# Tuning a nanobody against a Pedobacter Hpt domain-containing protein

The target, an Hpt domain-containing protein from Pedobacter: MRNTFQFSYINLDYVEEVSNGDLAYEKDIIELFISIIPQNVSSLLKQFELGSYQNVKRILHHMQSSTGIMGLNDKLGKYMDAIVEEDLENKVVKKNMQEISEVCLNAVEEAKNYLHTLE

The starting nanobody, numbered sequentially rather than by an antibody scheme: QVQLVESGGGVVQAGGSLRLSCAASGSTSNINLMAWYRQAPGNVRRLVAAINVVKGSINYEDSVRGRFTISRDNAENTVSLQMNSLKPEDTAIYYCNVFYIAGDGNSLGASWGQGTQVTVSS

Co-folded model of the target and the binder:
């Protein structure tokens, strides 16, 4: 099936290369993304509220793999890299985490909408 | 992280059989998708067979359906591809691939093996 969906957040180039036209396998990969990212965002925000900034950095570092597979690094990289690699003030970290959360959750909704078009 | 090692490739006459094996090591308890791919010279890598570990579903490329069987050994985290009734068109480098959830559920990862050559002579 030719994909005509208009993406604002996700880039499927990698997933489409791996699935190579197999829509069931493409769906399986995208479902894994949908299942993990909301949990990451929830854990990220929780660790920030607890003051566990080492855990915030660890979660962000691991998230870069997931966001990379779905092509989100163009929108997220600067926010994630800044927190992981720099010693930022709490207000700046909070703002970056809000941006990360918004992009990630919008991407999850976009992914869900895309999967619906494949039914 | 998950590391993959393929084995079982070789040279076989048309109509013969081979069994490929892919051993996964590392954080293997969270593997969600396991697959075999192949790449013939001058062509793109294409999916041959896949197992969704969570759903239990299996998918095959049409040209191998009925001839190839993908299977998984849960105890050893090994995925195998039994290839029967081999044809010269099956000549390719065969790659193992997994998608997994790493660590404490924080990232989606992918791993590829180095590949194993299968050559089917007329």
């Amino acid at each position: 099936m030719r994909n005509t969906f208009q993406f604002s957040y996700i880039n499927l180039d990698y997933v489409e290369e791996v699935s190579n036209g197999d829509l069931a396998y493409e769906k399986d990969i995208i479902e894994l993304f949908i299942s993990i990212i909301p949990q990451n965002v929830s854990s990220l925000l929780k660790q920030f509220e607890l003051g566990s900034y080492q855990n915030v950095k660890r979660i962000l570092h691991h998230m870069q793999s997931s966001t990379g597979i779905m092509g989100l690094n163009d929108k997220l990289g600067k926010y994630m890299d800044a927190i992981v690699e720099e010693d930022l003030e709490n207000k700046v970290v909070k703002k970056n985490m809000q941006e990360i959360s918004e992009v990630c959750l919008n991407a999850v909704e976009e992914a869900k909408n895309y999967l619906h078009t494949l039914e | 992280q998950v590391q993959l090692v393929e084995s079982g490739g070789g040279v076989v006459q048309a109509g013969g059989s081979l069994r490929l094996s892919c051993a996964a090591s590392g954080s293997t308890s969270n593997i969600n998708l396991m697959a075999w791919y192949r790449q013939a010279p001058g062509n793109v890598r294409r999916l041959v067979a896949a197992i969704n570990v969570v759903k239990g579903s299996i998918n095959y490329e049409d040209s191998v359906r009925g001839r190839f069987t993908i299977s998984r050994d849960n105890a050893e985290n090994t995925v195998s591809l039994q290839m029967n009734s081999l044809k010269p068109e099956d000549t390719a480098i065969y790659y193992c691939n997994v998608f997994y959830i790493a660590g404490d559920g924080n990232s989606l990862g992918a791993s590829w093996g180095q590949g194993t050559q299968v050559t089917v002579s007329s």

Every structure and outcome here is a model's prediction, and none comes from a lab measurement.

## Round 1: Is G109P expected to enhance or reduce affinity?

It is expected to reduce it sharply. The binder's G109, in CDR3, only grazes the target's S65 and I69, and with proline there the model cannot settle on a pose. Proline restricts the backbone, perhaps in a way this loop cannot accommodate. The starting design remains the reference.

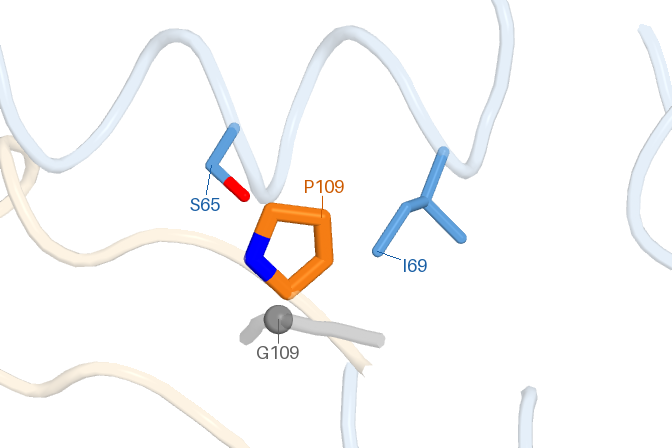
G109P overlaid on the earlier design's pose near S65 and I69, with the old side chain gray, the new one orange and target residues blue. Dashes in these pictures mark polar contacts in a single prediction; the text goes by what most predictions agree on, which may be fewer bonds.

## Round 2: Does predicted binding survive F99L intact?

No, it weakens. F99, in CDR3, rests against the target's V18, I29 and I69, while the leucine variant has no reliable pose. A smaller side chain may be unable to span that hydrophobic patch. F99 stays.

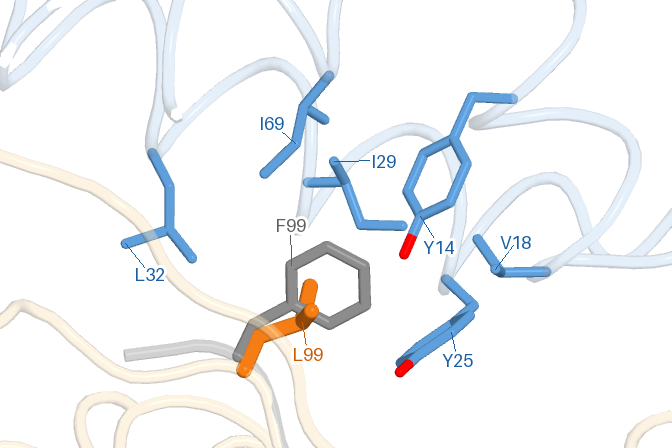
F99L with the target's V18, I29, I69 and neighbors.

## Round 3: Would I regret ordering G109Y, going by the prediction?

No, predicted binding improves. Where glycine offered almost nothing, tyrosine lies against the target's S65 and hydrogen-bonds to H62. Nearby, the binder gains backbone hydrogen bonds to N40 and S66, although N106 and L108 lose some packing. A ring with a polar tip seems to suit this polar helix surface. This variant becomes the reference.

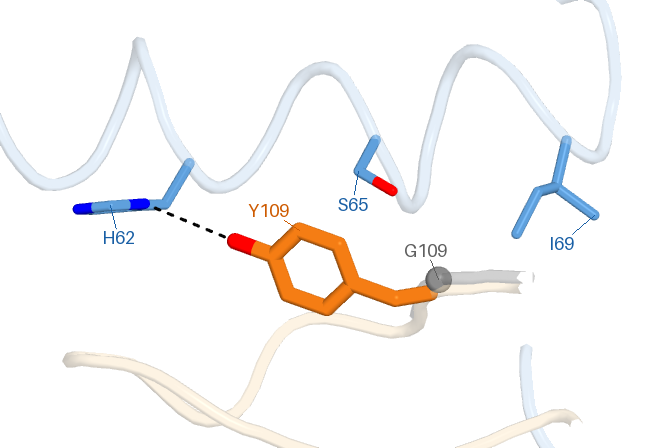
G109Y beside the target's H62, S65 and I69.

## Round 4: Is G105Y harmful or helpful in the model?

Helpful, apparently. This CDR3 position keeps its backbone hydrogen bond to the target's N40, and the new ring reaches S43 and I59. The gain plausibly comes from covering surface that glycine left bare. G105Y joins the reference.

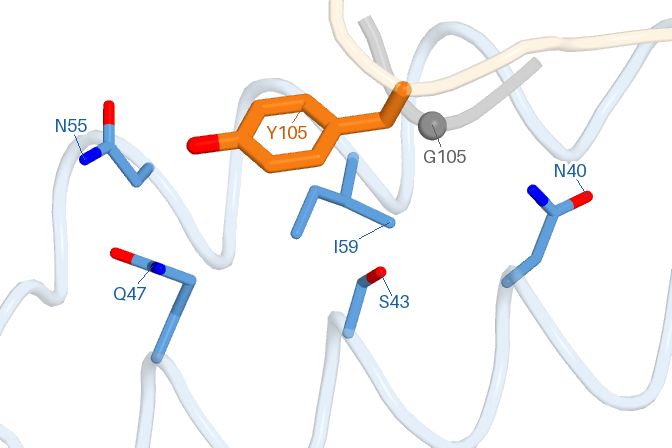
G105Y near the target's N40, S43 and I59.

## Round 5: Is the L33Y+Y109W variant a stronger predicted binder?

No, it is much weaker. L33, in CDR1, sits against the target's Y25, D28, I29 and L32. Tyrosine adds a hydrogen bond to D28 but gives up the hydrophobic I29 and L32. W109 still touches H62 and S65, without the hydrogen bond. Either change could be responsible, and neither is kept.

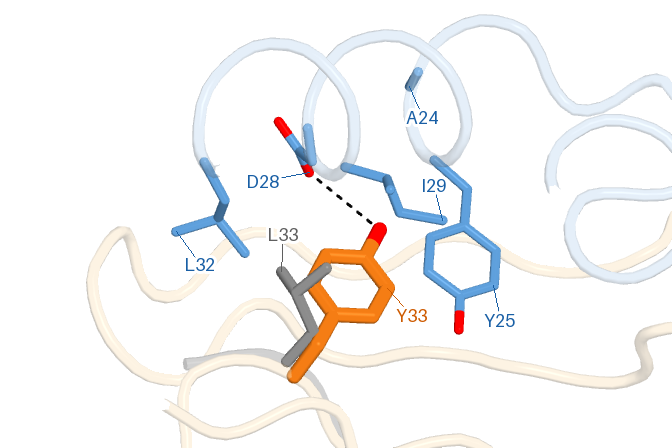
L33Y among the target's Y25, D28, I29 and L32.

## Round 6: Should K55Y+L108A raise or lower predicted affinity?

It is expected to lower it greatly. K55, in CDR2, forms salt bridges with the target's D28 and E31, whereas tyrosine finds no lasting contact. In CDR3, alanine still touches the target's L32 but loses leucine's packing against S66 and I69. Charge pairing and hydrophobic bulk vanish together, so their costs cannot be separated. The reference stands.

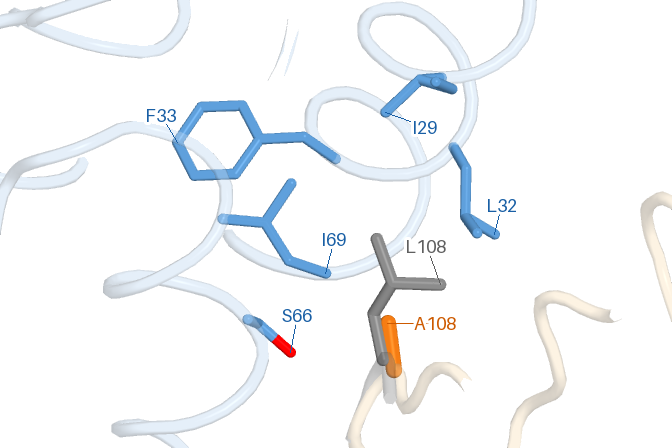
L108A facing the target's L32, S66 and I69.

## Round 7: Does modelled binding come through N32Q+M34R+A50F+A110P intact?

Yes, and it improves. In CDR2, F50 extends alanine's contact with the target's Y25 to A24, and framework L47 gains a backbone hydrogen bond to N20. Q32 touches the target's L32 as asparagine did, position 34 still makes no stable contact, and P110 only skims the surface. F99 and L108 lose some contacts. The larger ring at 50 is a tempting explanation, but it is not tested alone. All four mutations enter the reference.

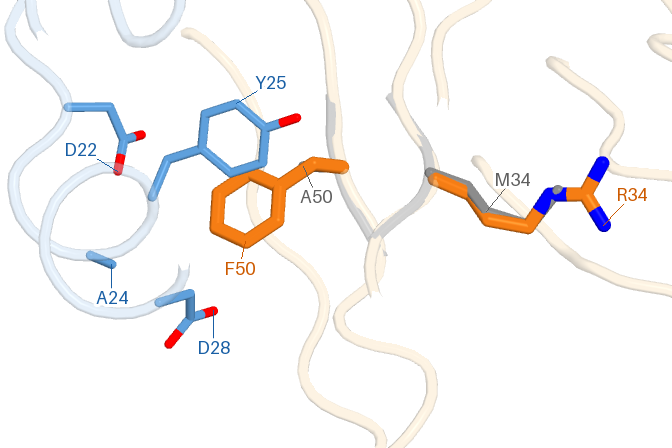
A50F and M34R, with the target's D22, A24, Y25 and D28.

## Round 8: On predicted binding, would I regret ordering L33M+F50Y+N59D+L108T?

Probably; it gets much worse. The binder's N59, in CDR2, hydrogen-bonds to the target's D22, and aspartate puts two negative charges side by side instead. T108 keeps leucine's contacts but is smaller and more polar. M33 trades the target's L32 for I29, and Y50 trades A24 for a hydrogen bond to D28. Repulsion is a plausible culprit, though not an isolated one. None is kept.

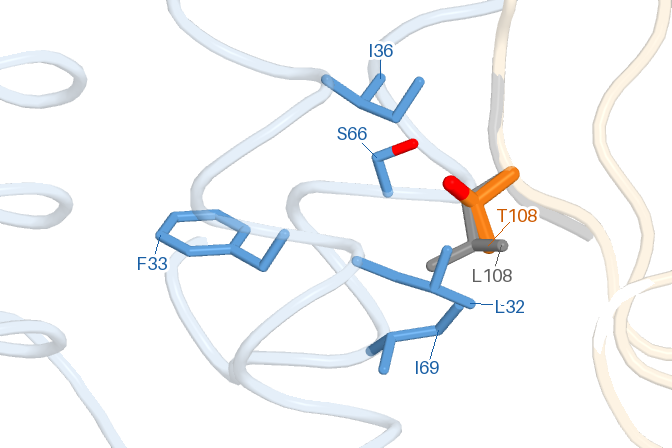
L108T near the target's L32, I36, S66 and I69.

## Round 9: Does the model find D104E harmful or helpful?

Neither, apparently. D104, in CDR3, forms a salt bridge with the target's R58, which the longer glutamate merely brushes. Losing the bridge without a clear penalty suggests it contributes little. The reference keeps D104.

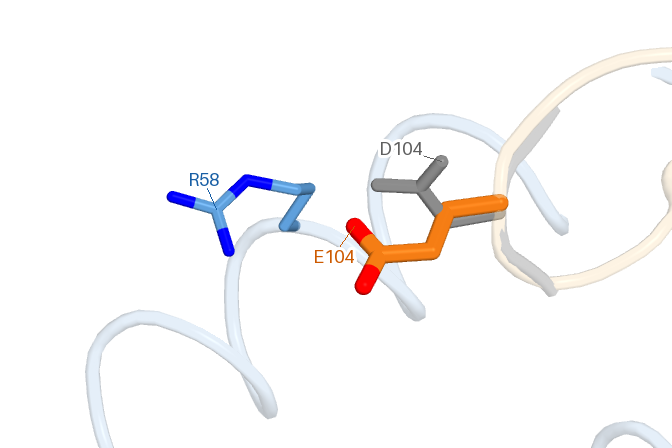
D104E beside the target's R58.

## Round 10: Is L33H+S107D+L108Y+Y109F predicted to bind more strongly?

No, it is a far weaker binder. H33 loses contact with the target's L32. D107 swaps serine's contacts with H62 for hydrogen bonds to S66 and the M63 backbone, and F109 lacks the hydroxyl that bonded to H62. Y108 touches more of the target, including F33 and I36, but drops its backbone hydrogen bond to S66. Extra contacts evidently do not guarantee a better fit. The reference is unchanged.

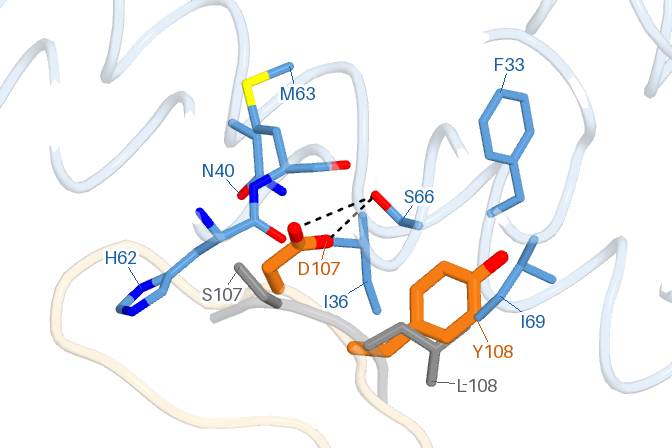
L108Y and S107D among the target's F33, I36, H62, M63 and S66.

## Round 11: Is A102D+L108I expected to enhance or reduce affinity?

It is expected to enhance it. I108 retains leucine's contacts with the target's L32 and I69 and its backbone hydrogen bonds to S65 and S66, while adding packing against I36 and S66. Position 102, also in CDR3, stays clear of the target. Y105 gains contact with R58 and H62, while the D104 salt bridge and the hydrogen bond from N97 to the target's Y25 disappear. Isoleucine's shape may fit better, though D102 could act indirectly. Both are carried forward.

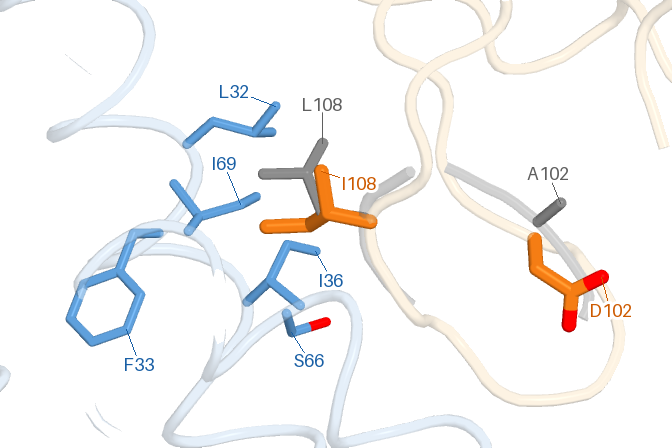
L108I and A102D, with the target's L32, I36, S66 and I69.

## Round 12: Does predicted binding survive N52K intact?

No, it weakens. N52, in CDR2, hydrogen-bonds to the target's D28. Lysine forms salt bridges with D28 and E31, but the binder's K55 loses its own to the same residues. The new charge seems to displace an existing partner rather than add to it. N52 stays.

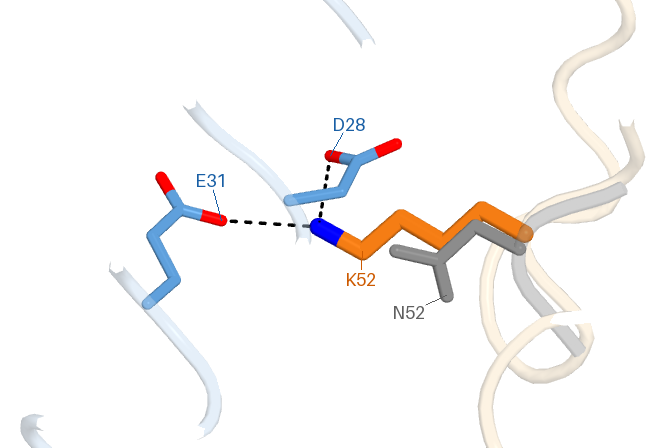
N52K facing the target's D28 and E31.

## Round 13: Is L33I+F50P+F99N+Y109M an order the model says I'd regret?

Probably; predicted binding falls steeply. I33 keeps leucine's contacts, but P50 loses the target's A24, N99 gives up phenylalanine's packing against Y14 and I29, and M109 loses the hydrogen bond to H62. Removing three aromatic rings at once likely leaves the interface poorly filled. The reference holds.

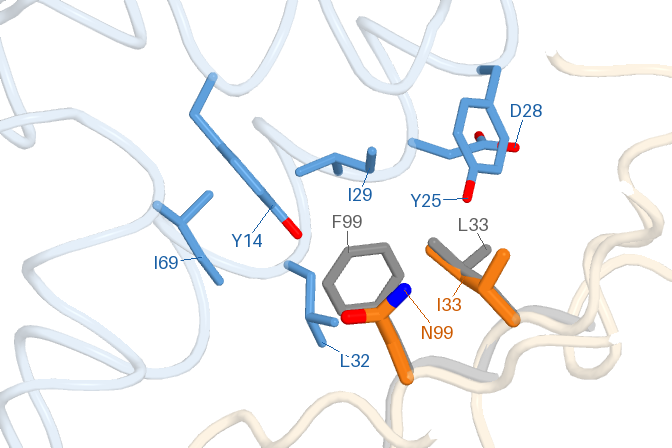
L33I and F99N near the target's Y14, Y25, D28 and I29.

## Round 14: Is L33Y+N52R harmful or helpful to predicted binding?

Very harmful, apparently. Y33 again loses the target's I29. R52 replaces asparagine's hydrogen bond with a salt bridge to D28, and K55 loses its bridge to that residue, echoing the lysine result. L47 and F50 shed contacts too. Crowding around D28 may be the problem, and neither mutation is kept.

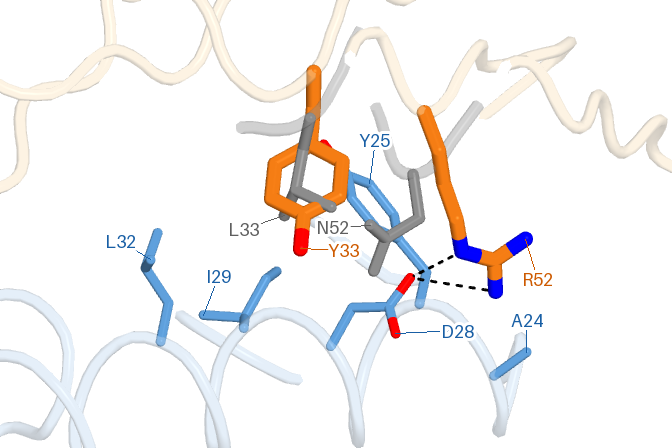
L33Y and N52R around the target's Y25, D28 and I29.

## Round 15: Is the P110M variant a stronger binder in the model?

No, it binds about as well. Both side chains only graze the target's Y14, suggesting that this CDR3 position carries little of the interface. Elsewhere, D104 regains its salt bridge with R58 and N59 loses its hydrogen bond to D22. P110 remains.

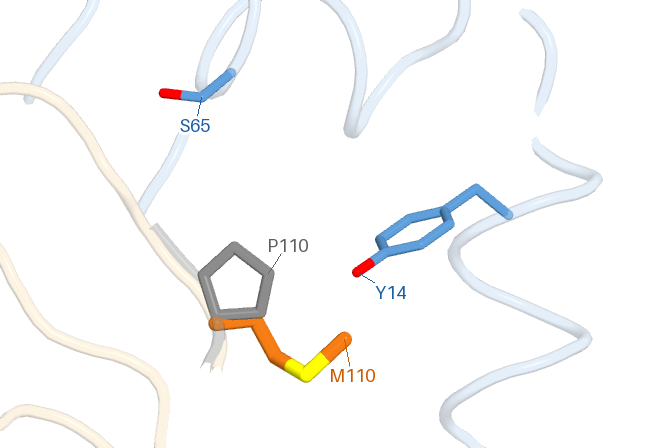
P110M near the target's Y14 and S65.

## Round 16: Should F50Y+I101D+Y105F+P110I raise or lower predicted affinity?

It is expected to lower it substantially. Y50 adds hydrogen bonds to the target's D28 and the backbone of A24 and Y25, and I110 reaches Y14 and I69. However, D101 in CDR3 abandons isoleucine's packing against L32 and I36, and F105 loses I59. A charge beside that hydrophobic patch is a likely cost, though no variant isolates it. All four are dropped.

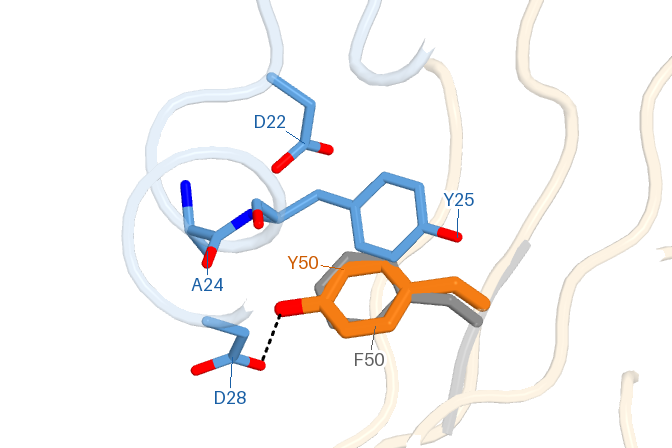
F50Y beside the target's A24, Y25 and D28.

## Round 17: Does modelled binding come through N97D intact?

No, it weakens. At the base of CDR3, asparagine and aspartate alike make only glancing contact with the target's Y25, so the contacts do not explain the drop. N97 stays.

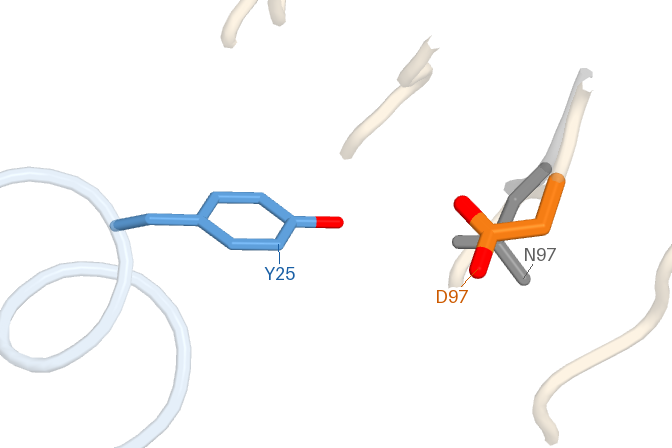
N97D near the target's Y25.

## What the predictions favor

The best design is the reference from round 11, predicted to bind far better than the start and with a confidently modelled interface. It carries N32Q+M34R+A50F+A102D+G105Y+L108I+G109Y+A110P.

Its sequence: QVQLVESGGGVVQAGGSLRLSCAASGSTSNIQLRAWYRQAPGNVRRLVAFINVVKGSINYEDSVRGRFTISRDNAENTVSLQMNSLKPEDTAIYYCNVFYIDGDYNSIYPSWGQGTQVTVSS

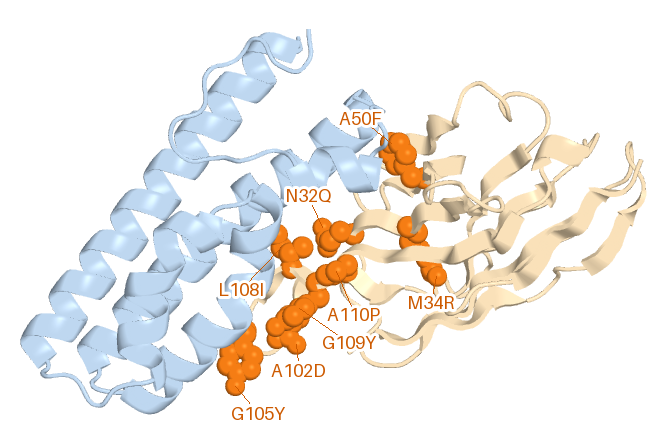
The final complex, with the target pale blue, the binder pale orange and side chains that differ from the start as orange spheres.

The predictions favor a hydrophobic center over the target's I29, L32, I36 and I69, supplied by the binder's L33, F99, I101 and I108, with F50 against A24 and Y25. Position 108 also anchors the loop through backbone hydrogen bonds to the target's S65 and S66. Tyrosines at binder positions 105 and 109 each help on their own, and end up covering the helix from R58 to S65.

At the target's acidic patch, the favored arrangement is a neutral N52 and a positive K55 facing D28 and E31, with a neutral N59 beside D22. Binder positions 104 and 110 tolerate the single swaps tried.

The model disfavors proline at binder position 109, leucine at 99, lysine at 52 and aspartate at 97. With less certainty, since these come in combinations, it also argues against rings at 33, aspartate at 59 or 101, and small or polar side chains at 108.